# Side-chain variants of a minibinder against a VRR-NUC domain-containing protein

The target is a VRR-NUC domain-containing protein from unclassified Caudoviricetes.

Target sequence: MASGKEGKIQKECLEAGKKHPEVAWLDRSNSGKVRVRGGFLQLHEIGTPDLIGYTIDARVILIEIKDEDKYAKKNHSMSNEQIERLLDGKKRGAIAGCVCSVEQMYRVFNGEHVGLDDLTL

Starting binder sequence: SSEENEAAIRRLERFLEISREFLSKLEKGEIPVSRARAEQSMDLLRWMIRETEERLAAKRRAQ

Predicted structure:
């Protein structure tokens, strides 16, 4: 079963995040793609971030992952539901962002809301 | 459409599982942080769990 480019980035982010000194716990919030006749069906976006976790000082982590092509598009190709979830989390004190690389995720862990401050709503 | 709804339900259930586990750890004092930080994160998690439960119930009714 082939992983997409986005799936590889998600795996890299999860593995690097689990080793990051500020991260106490990090895990995927989804079970992947749904197999249907003739291929795979991407889950409809229900707004749930791809990674959820917490820091050693108990801040909630909410990370949406996009591949580079999607990230370059308007609002990083996030659905309205994805944007709403991340912005609500940010407002409520979460470490939240939308990223397409491990380096960007590290910036989110440092308190930068990568992918959220450049949205056109 | 039925397969998409089932996948949405599973994703919501996984999100709840993770969120509830984190909330439980905070409630049990297993994470040594200030009361203010613990309360902030518990409040966020309770809100996230409630909203997700509402969406899950709606998805289940649509089956």

All structures here are computed, and each outcome reflects a prediction about the interface rather than a measured affinity.

## 1. Leu44 to Arg and Met48 to Tyr

In the binder's second helix, Leu44 rests against target Val60, Arg92 and Ala94, while Met48 grazes target Ile52, Val60, Leu62 and Arg85. Changing them to Arg and Tyr gives a variant that ranks worse than the starting design, which remains the parent. No reliable pose emerges. Added charge beside Arg92 or added bulk could be responsible.

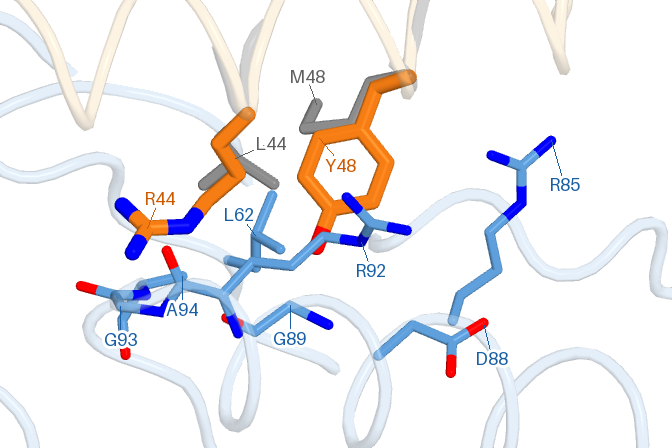
Leu44 to Arg and Met48 to Tyr, overlaid on the parent's pose near target Leu62, Arg85 and Arg92, with old side chains gray, new ones orange and target residues blue. The close-ups each come from a single predicted structure, whose polar contacts are dashed; some don't hold up in repeat predictions, and the text doesn't count them.

## 2. Ile18 to Met and Ser41 to Ala

Binder Ile18, in the first helix, contacts target Trp25 and Ile52, and Ser41, in the second, hydrogen-bonds to the backbone of target Ala58. With Met and Ala in their places, predicted binding is reduced. The pose is uncertain, and either altered packing or the missing hydroxyl may be the cause.

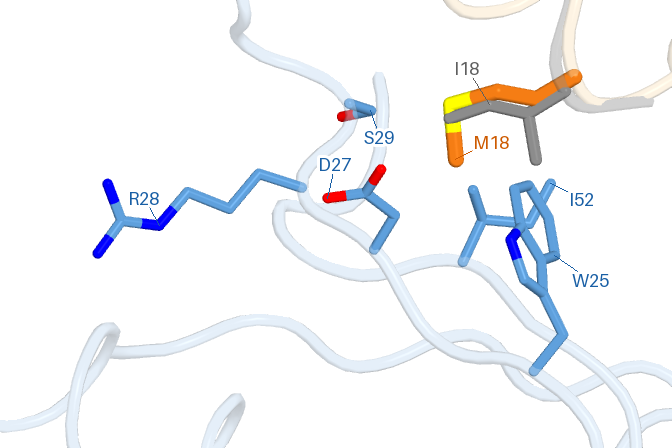
Ile18 to Met beside target Trp25 and Ile52.

## 3. Arg37 to Asp

Binder Arg37 lies along the target's Asp57, Ala58 and Arg59, forming a salt bridge with Asp57 and a hydrogen bond to its backbone. Asp here is predicted to be damaging. The variant cannot be placed with confidence, but a short acidic side chain would probably forfeit both bonds and repel Asp57.

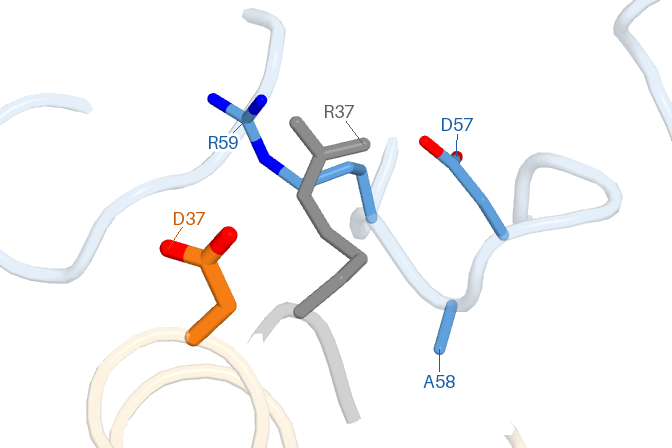
Arg37 to Asp beside target Asp57, Ala58 and Arg59.

## 4. Ser41 to Thr and Trp47 to His

Binder Ser41 bonds to the backbone of target Ala58, and binder Trp47 leans on target Asp88 and Arg92. Substituting Thr and His leaves predicted binding essentially unchanged, and the parent is retained. Thr41 keeps the bond and adds packing against Ala58, while His47 hydrogen-bonds to Asp88 and still contacts Arg92. Binder Phe15 also reaches target Arg85. The mutations may each be neutral, or they may cancel.

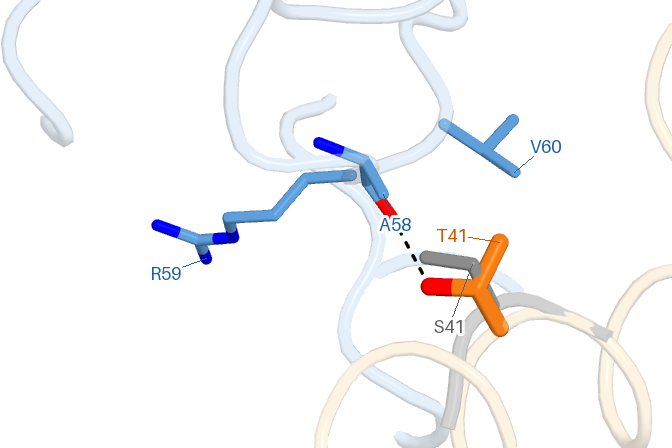
Ser41 to Thr near target Ala58, Arg59 and Val60.

## 5. Ile18 to Val

This mutation removes one carbon from the binder side chain that meets target Trp25 and Ile52. The variant ranks worse. No dependable pose is available, but together with the Met variant, the result suggests that this hydrophobic patch prefers isoleucine's particular reach and shape.

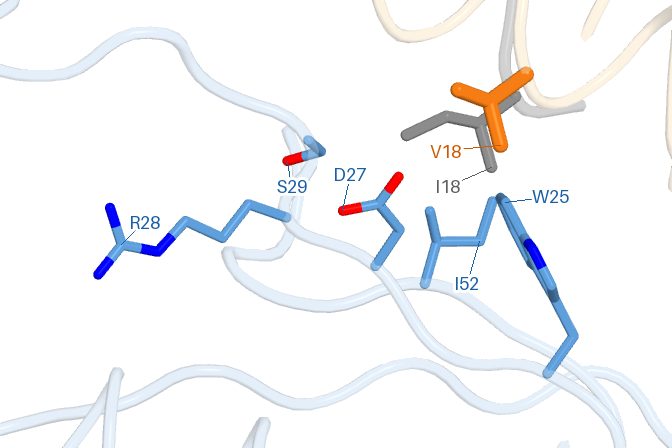
Ile18 to Val, overlaid on the parent's pose near target Trp25 and Ile52.

## 6. Glu3 to Lys

Glu3, near the binder's N terminus, sits against target Val36. Reversing its charge with Lys is predicted to be tolerated, though the mutation is not kept. Lys3 only brushes target Val34 and Arg35, so charge seems to matter little at this edge.

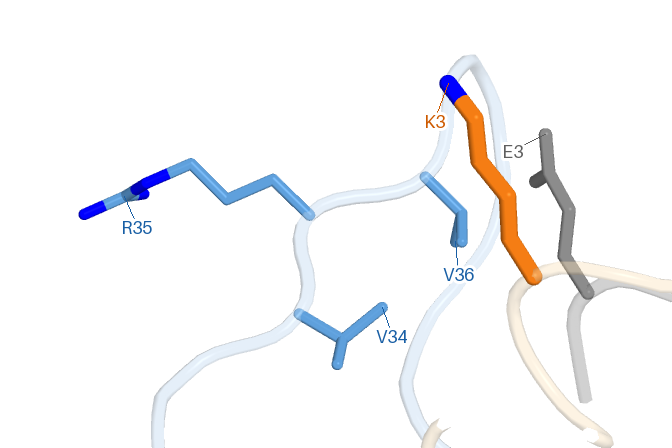
Glu3 to Lys near target Val34, Arg35 and Val36.

## 7. Trp47 to His

Binder Trp47, lying against target Asp88 and Arg92, now changes to His alone. Predicted binding is improved, and this variant becomes the parent. The smaller ring keeps the Arg92 contact and hydrogen-bonds to Asp88, which probably suits this charged stretch of target helix. By comparison, Thr41 appears to offset the benefit in variant 4.

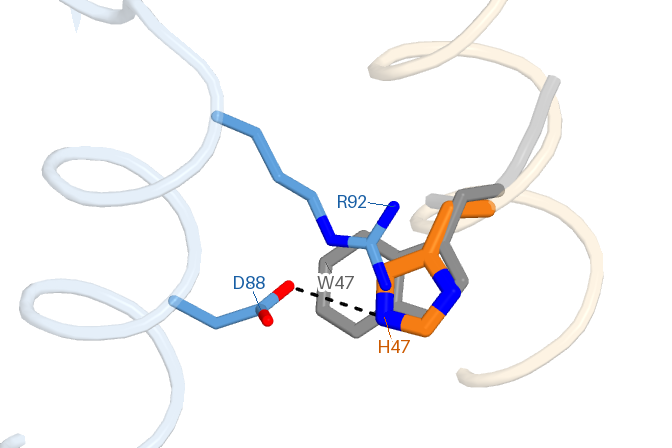
Trp47 to His beside target Asp88 and Arg92.

## 8. Met48 to Leu

In the new parent, Met48 contacts target Leu62. The Leu variant ranks far worse. Leu48 only skims target Val60, and binder Glu3, Leu12 and Phe15 lose contact with target Val36, Ile46 and Pro49, respectively, although binder Lys59 gains a salt bridge to target Glu45. The branched side chain may lack methionine's reach and shift how the binder sits.

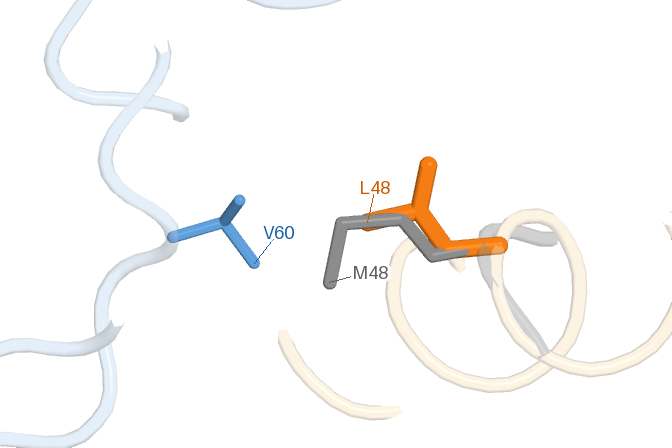
Met48 to Leu near target Val60, with the parent overlaid on the variant's pose.

## 9. Glu4 to Tyr

Binder Glu4 makes only glancing contact with target Gln42 in the parent. Tyr at this position is predicted to be advantageous and is carried forward with His47. It settles against target Leu41, probably giving that loop residue a broader nonpolar partner than glutamate can.

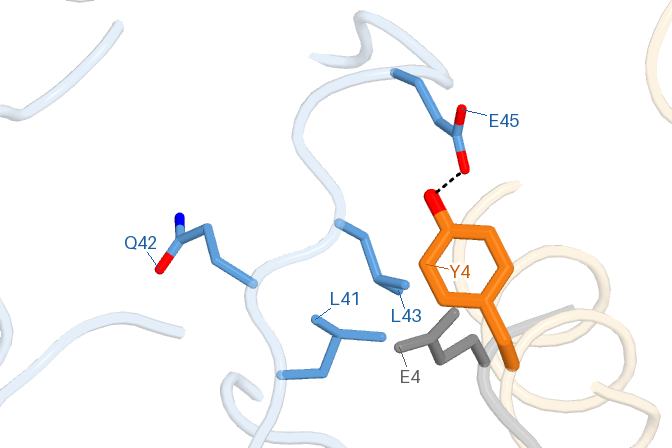
Glu4 to Tyr beside target Leu41, Gln42 and Leu43.

## 10. Met48 to Leu

With Tyr4 present, binder Met48 touches both Leu62 and Arg85 of the target. When Leu replaces it, predicted binding is sharply reduced. Leu48 hardly reaches Leu62, and binder Arg11 loses a hydrogen bond to target Thr48. Similar results in two parents suggest that hydrophobicity alone is insufficient here.

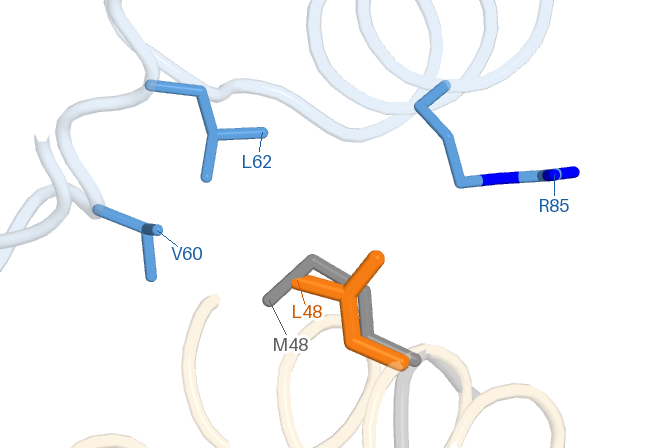
Met48 to Leu among target Val60, Leu62 and Arg85.

## 11. Met48 to Glu

Glu places an unbranched but charged side chain where binder Met48 meets target Leu62 and Arg85. This is predicted to be severely damaging. Glu48 forms a salt bridge with Arg85 but loses Leu62 and approaches the like charge of target Asp88. The first helix loses hydrogen bonds to target Thr48 and Arg28 and packing against Pro49, while new bonds form to target Ser29 and Glu45. The polar gains apparently cannot replace methionine's nonpolar fit.

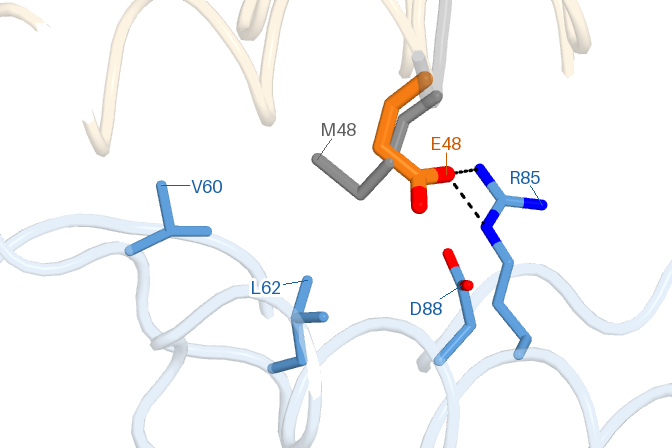
Met48 to Glu among target Leu62, Arg85 and Asp88.

## 12. Leu26 to Trp

Leu26, late in the binder's first helix, lightly touches target Ala58. Enlarged to Trp, it gives a variant that ranks far worse. Trp26 presses against target Tyr54 and Ala58, and binder Phe22 reaches target Trp25, but binder Arg11 loses its contact with target Ile46 and its hydrogen bonds to Thr48. Bulk at one end of the helix may displace the other.

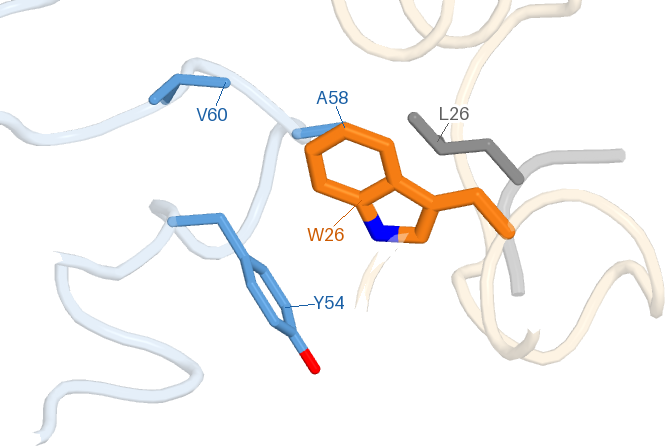
Leu26 to Trp beside target Tyr54, Ala58 and Val60.

## 13. Ala8 to Ile and Arg14 to Lys

Binder Ala8 grazes target Leu43 and Ile46. Binder Arg14 forms a salt bridge with target Asp27, bonds to the Arg28 backbone and contacts Ser29. With both mutations, predicted binding is greatly reduced. Ile8 packs against Ile46, Lys14 retains only Ser29, and the binder loses a hydrogen bond to target Thr48 and contact with Pro49. Losing arginine's polar bonds is a plausible cause, but crowding by Ile8 cannot be excluded.

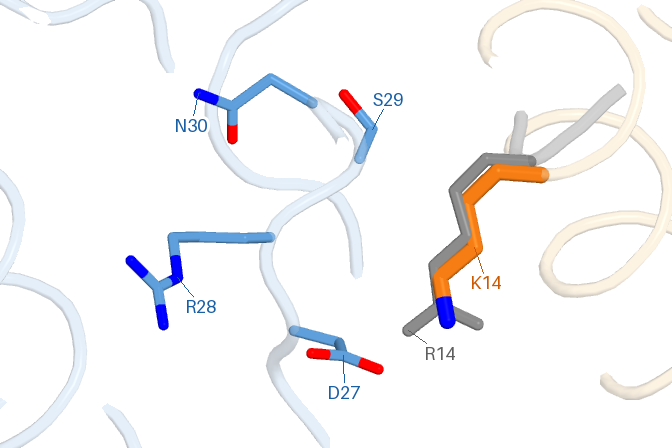
Arg14 to Lys near target Asp27, Arg28 and Ser29.

## 14. Glu3 to Asp

Binder Glu3, now only brushing target Arg35 and Val36, is shortened to Asp. The variant ranks worse. Asp3 rests on Val36 and binder Ala8 gains contact with target Ile46, neither of which explains the decline.

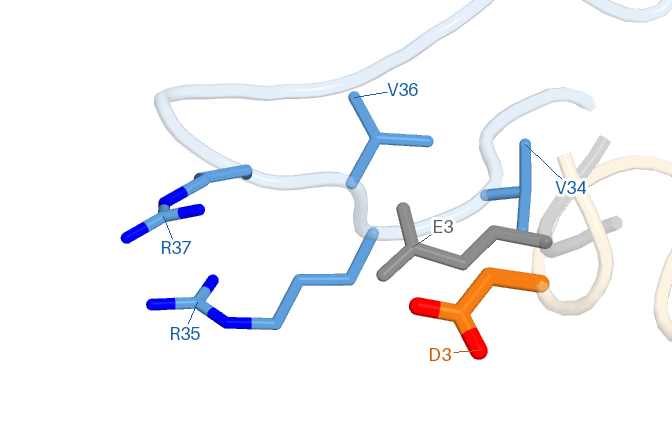
Glu3 to Asp near target Val34, Arg35 and Val36.

## 15. Arg11 to Gln

Binder Arg11 contacts target Asn30, Leu43, Ile46 and Thr48, hydrogen-bonds to Thr48 and forms a salt bridge with Asp50. Gln is predicted to be tolerated, and the parent keeps Arg. Gln11 preserves the Asn30 and Leu43 contacts and hydrogen bonding to Thr48. Binder Ala8 and Lys59 engage target Ile46 and Glu45, respectively, perhaps compensating for the lost salt bridge.

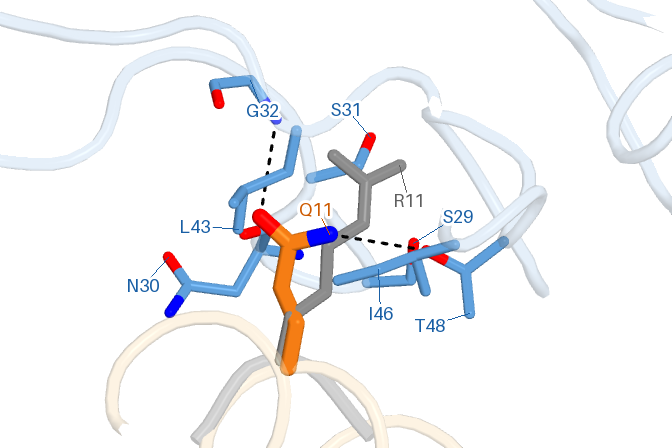
Arg11 to Gln among target Asn30, Leu43, Ile46 and Thr48.

## 16. His47 to Trp

Binder His47, which bonds to target Asp88 and touches Arg92, reverts to Trp. The reversion ranks far worse. Trp47 contacts both residues without the hydrogen bond, and binder Glu51 loses its salt bridge to target Arg85, although binder Ala8 gains target Ile46. This supports the inference that a compact hydrogen-bonding ring fits here.

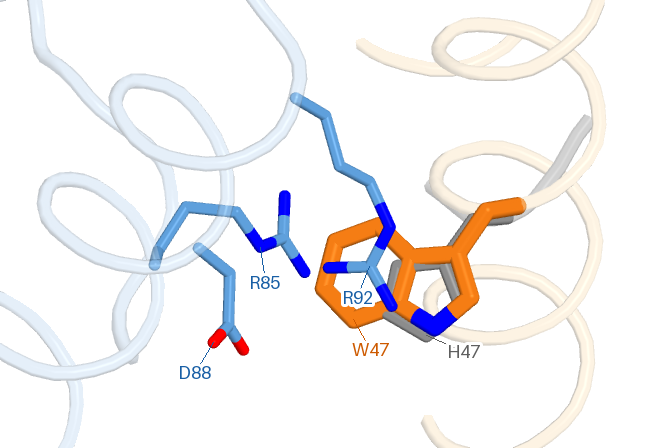
His47 to Trp beside target Arg85, Asp88 and Arg92.

## 17. Glu21 to Met and Thr52 to Ser

Binder Glu21 has no consistent target contact, and binder Thr52 just reaches target Arg85. Together, Met and Ser improve predicted binding, and both enter the parent. Met21 lies against target Trp25 and Tyr54, while Ser52 remains marginal. Binder Gln40 gains contact with target Arg92, and binder Arg14 loses its bond to the target's Arg28 backbone. Covering the aromatic pair is the likelier benefit, though neither mutation is tested alone.

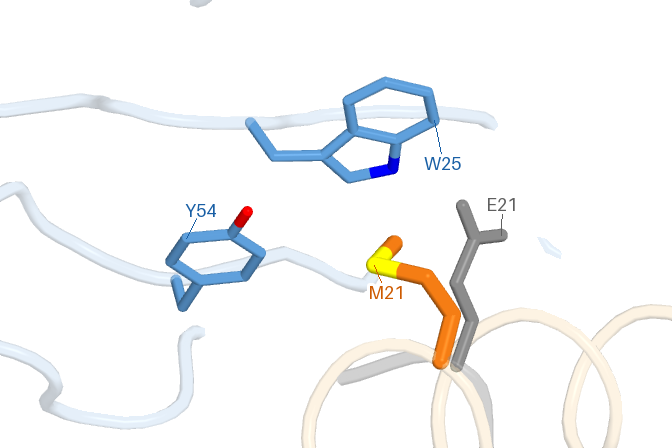
Glu21 to Met beside target Trp25 and Tyr54.

## 18. Arg14 to Met

Binder Arg14 pairs with target Asp27 and touches Ser29. Exchanging it for uncharged Met is predicted to be damaging. Met14 keeps only the Ser29 contact, as Lys14 does in variant 13, which suggests that the salt bridge matters.

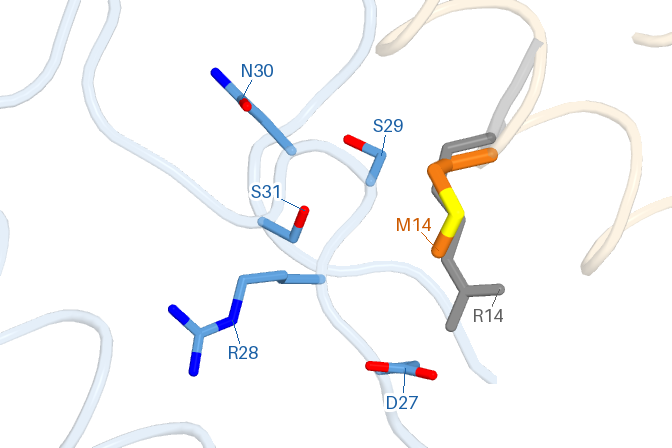
Arg14 to Met near target Asp27, Arg28 and Ser29.

## What the predictions favor

The best design is variant 17, which ranks far better than the start and has a confidently modelled interface. It carries Glu4 to Tyr, Glu21 to Met, Trp47 to His and Thr52 to Ser.

Final binder sequence: SSEYNEAAIRRLERFLEISRMFLSKLEKGEIPVSRARAEQSMDLLRHMIRESEERLAAKRRAQ

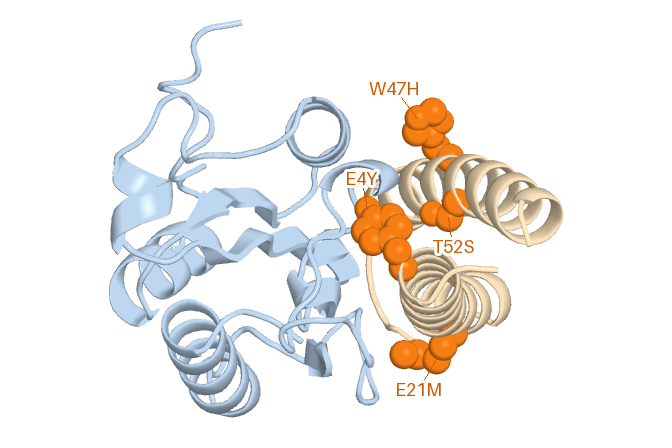
The final complex, with the target pale blue, the binder pale orange and side chains that differ from the start as orange spheres.

On the binder's first helix, the predictions favor Tyr4 beside the target's Leu41 and Gln42, and Arg14 opposite target Asp27. Hydrophobic Phe15, Ile18, Met21 and Phe22 cover the target strands bearing Trp25, Ile52 and Tyr54. On the second helix, they favor Arg37 against target Asp57, His47 bonded to target Asp88, and long, nonpolar Met48 reaching target Leu62. Binder Ser41 and Leu44 also appear worth keeping, though they are changed only alongside other residues.

Binder position 3 accepts Lys but not Asp, and position 11 accepts Gln. The predictions argue against shortening Ile18, putting an acid at 37, removing Arg14's salt bridge and, most strongly among single mutations, placing Leu or Glu at 48 or Trp at 26 or 47.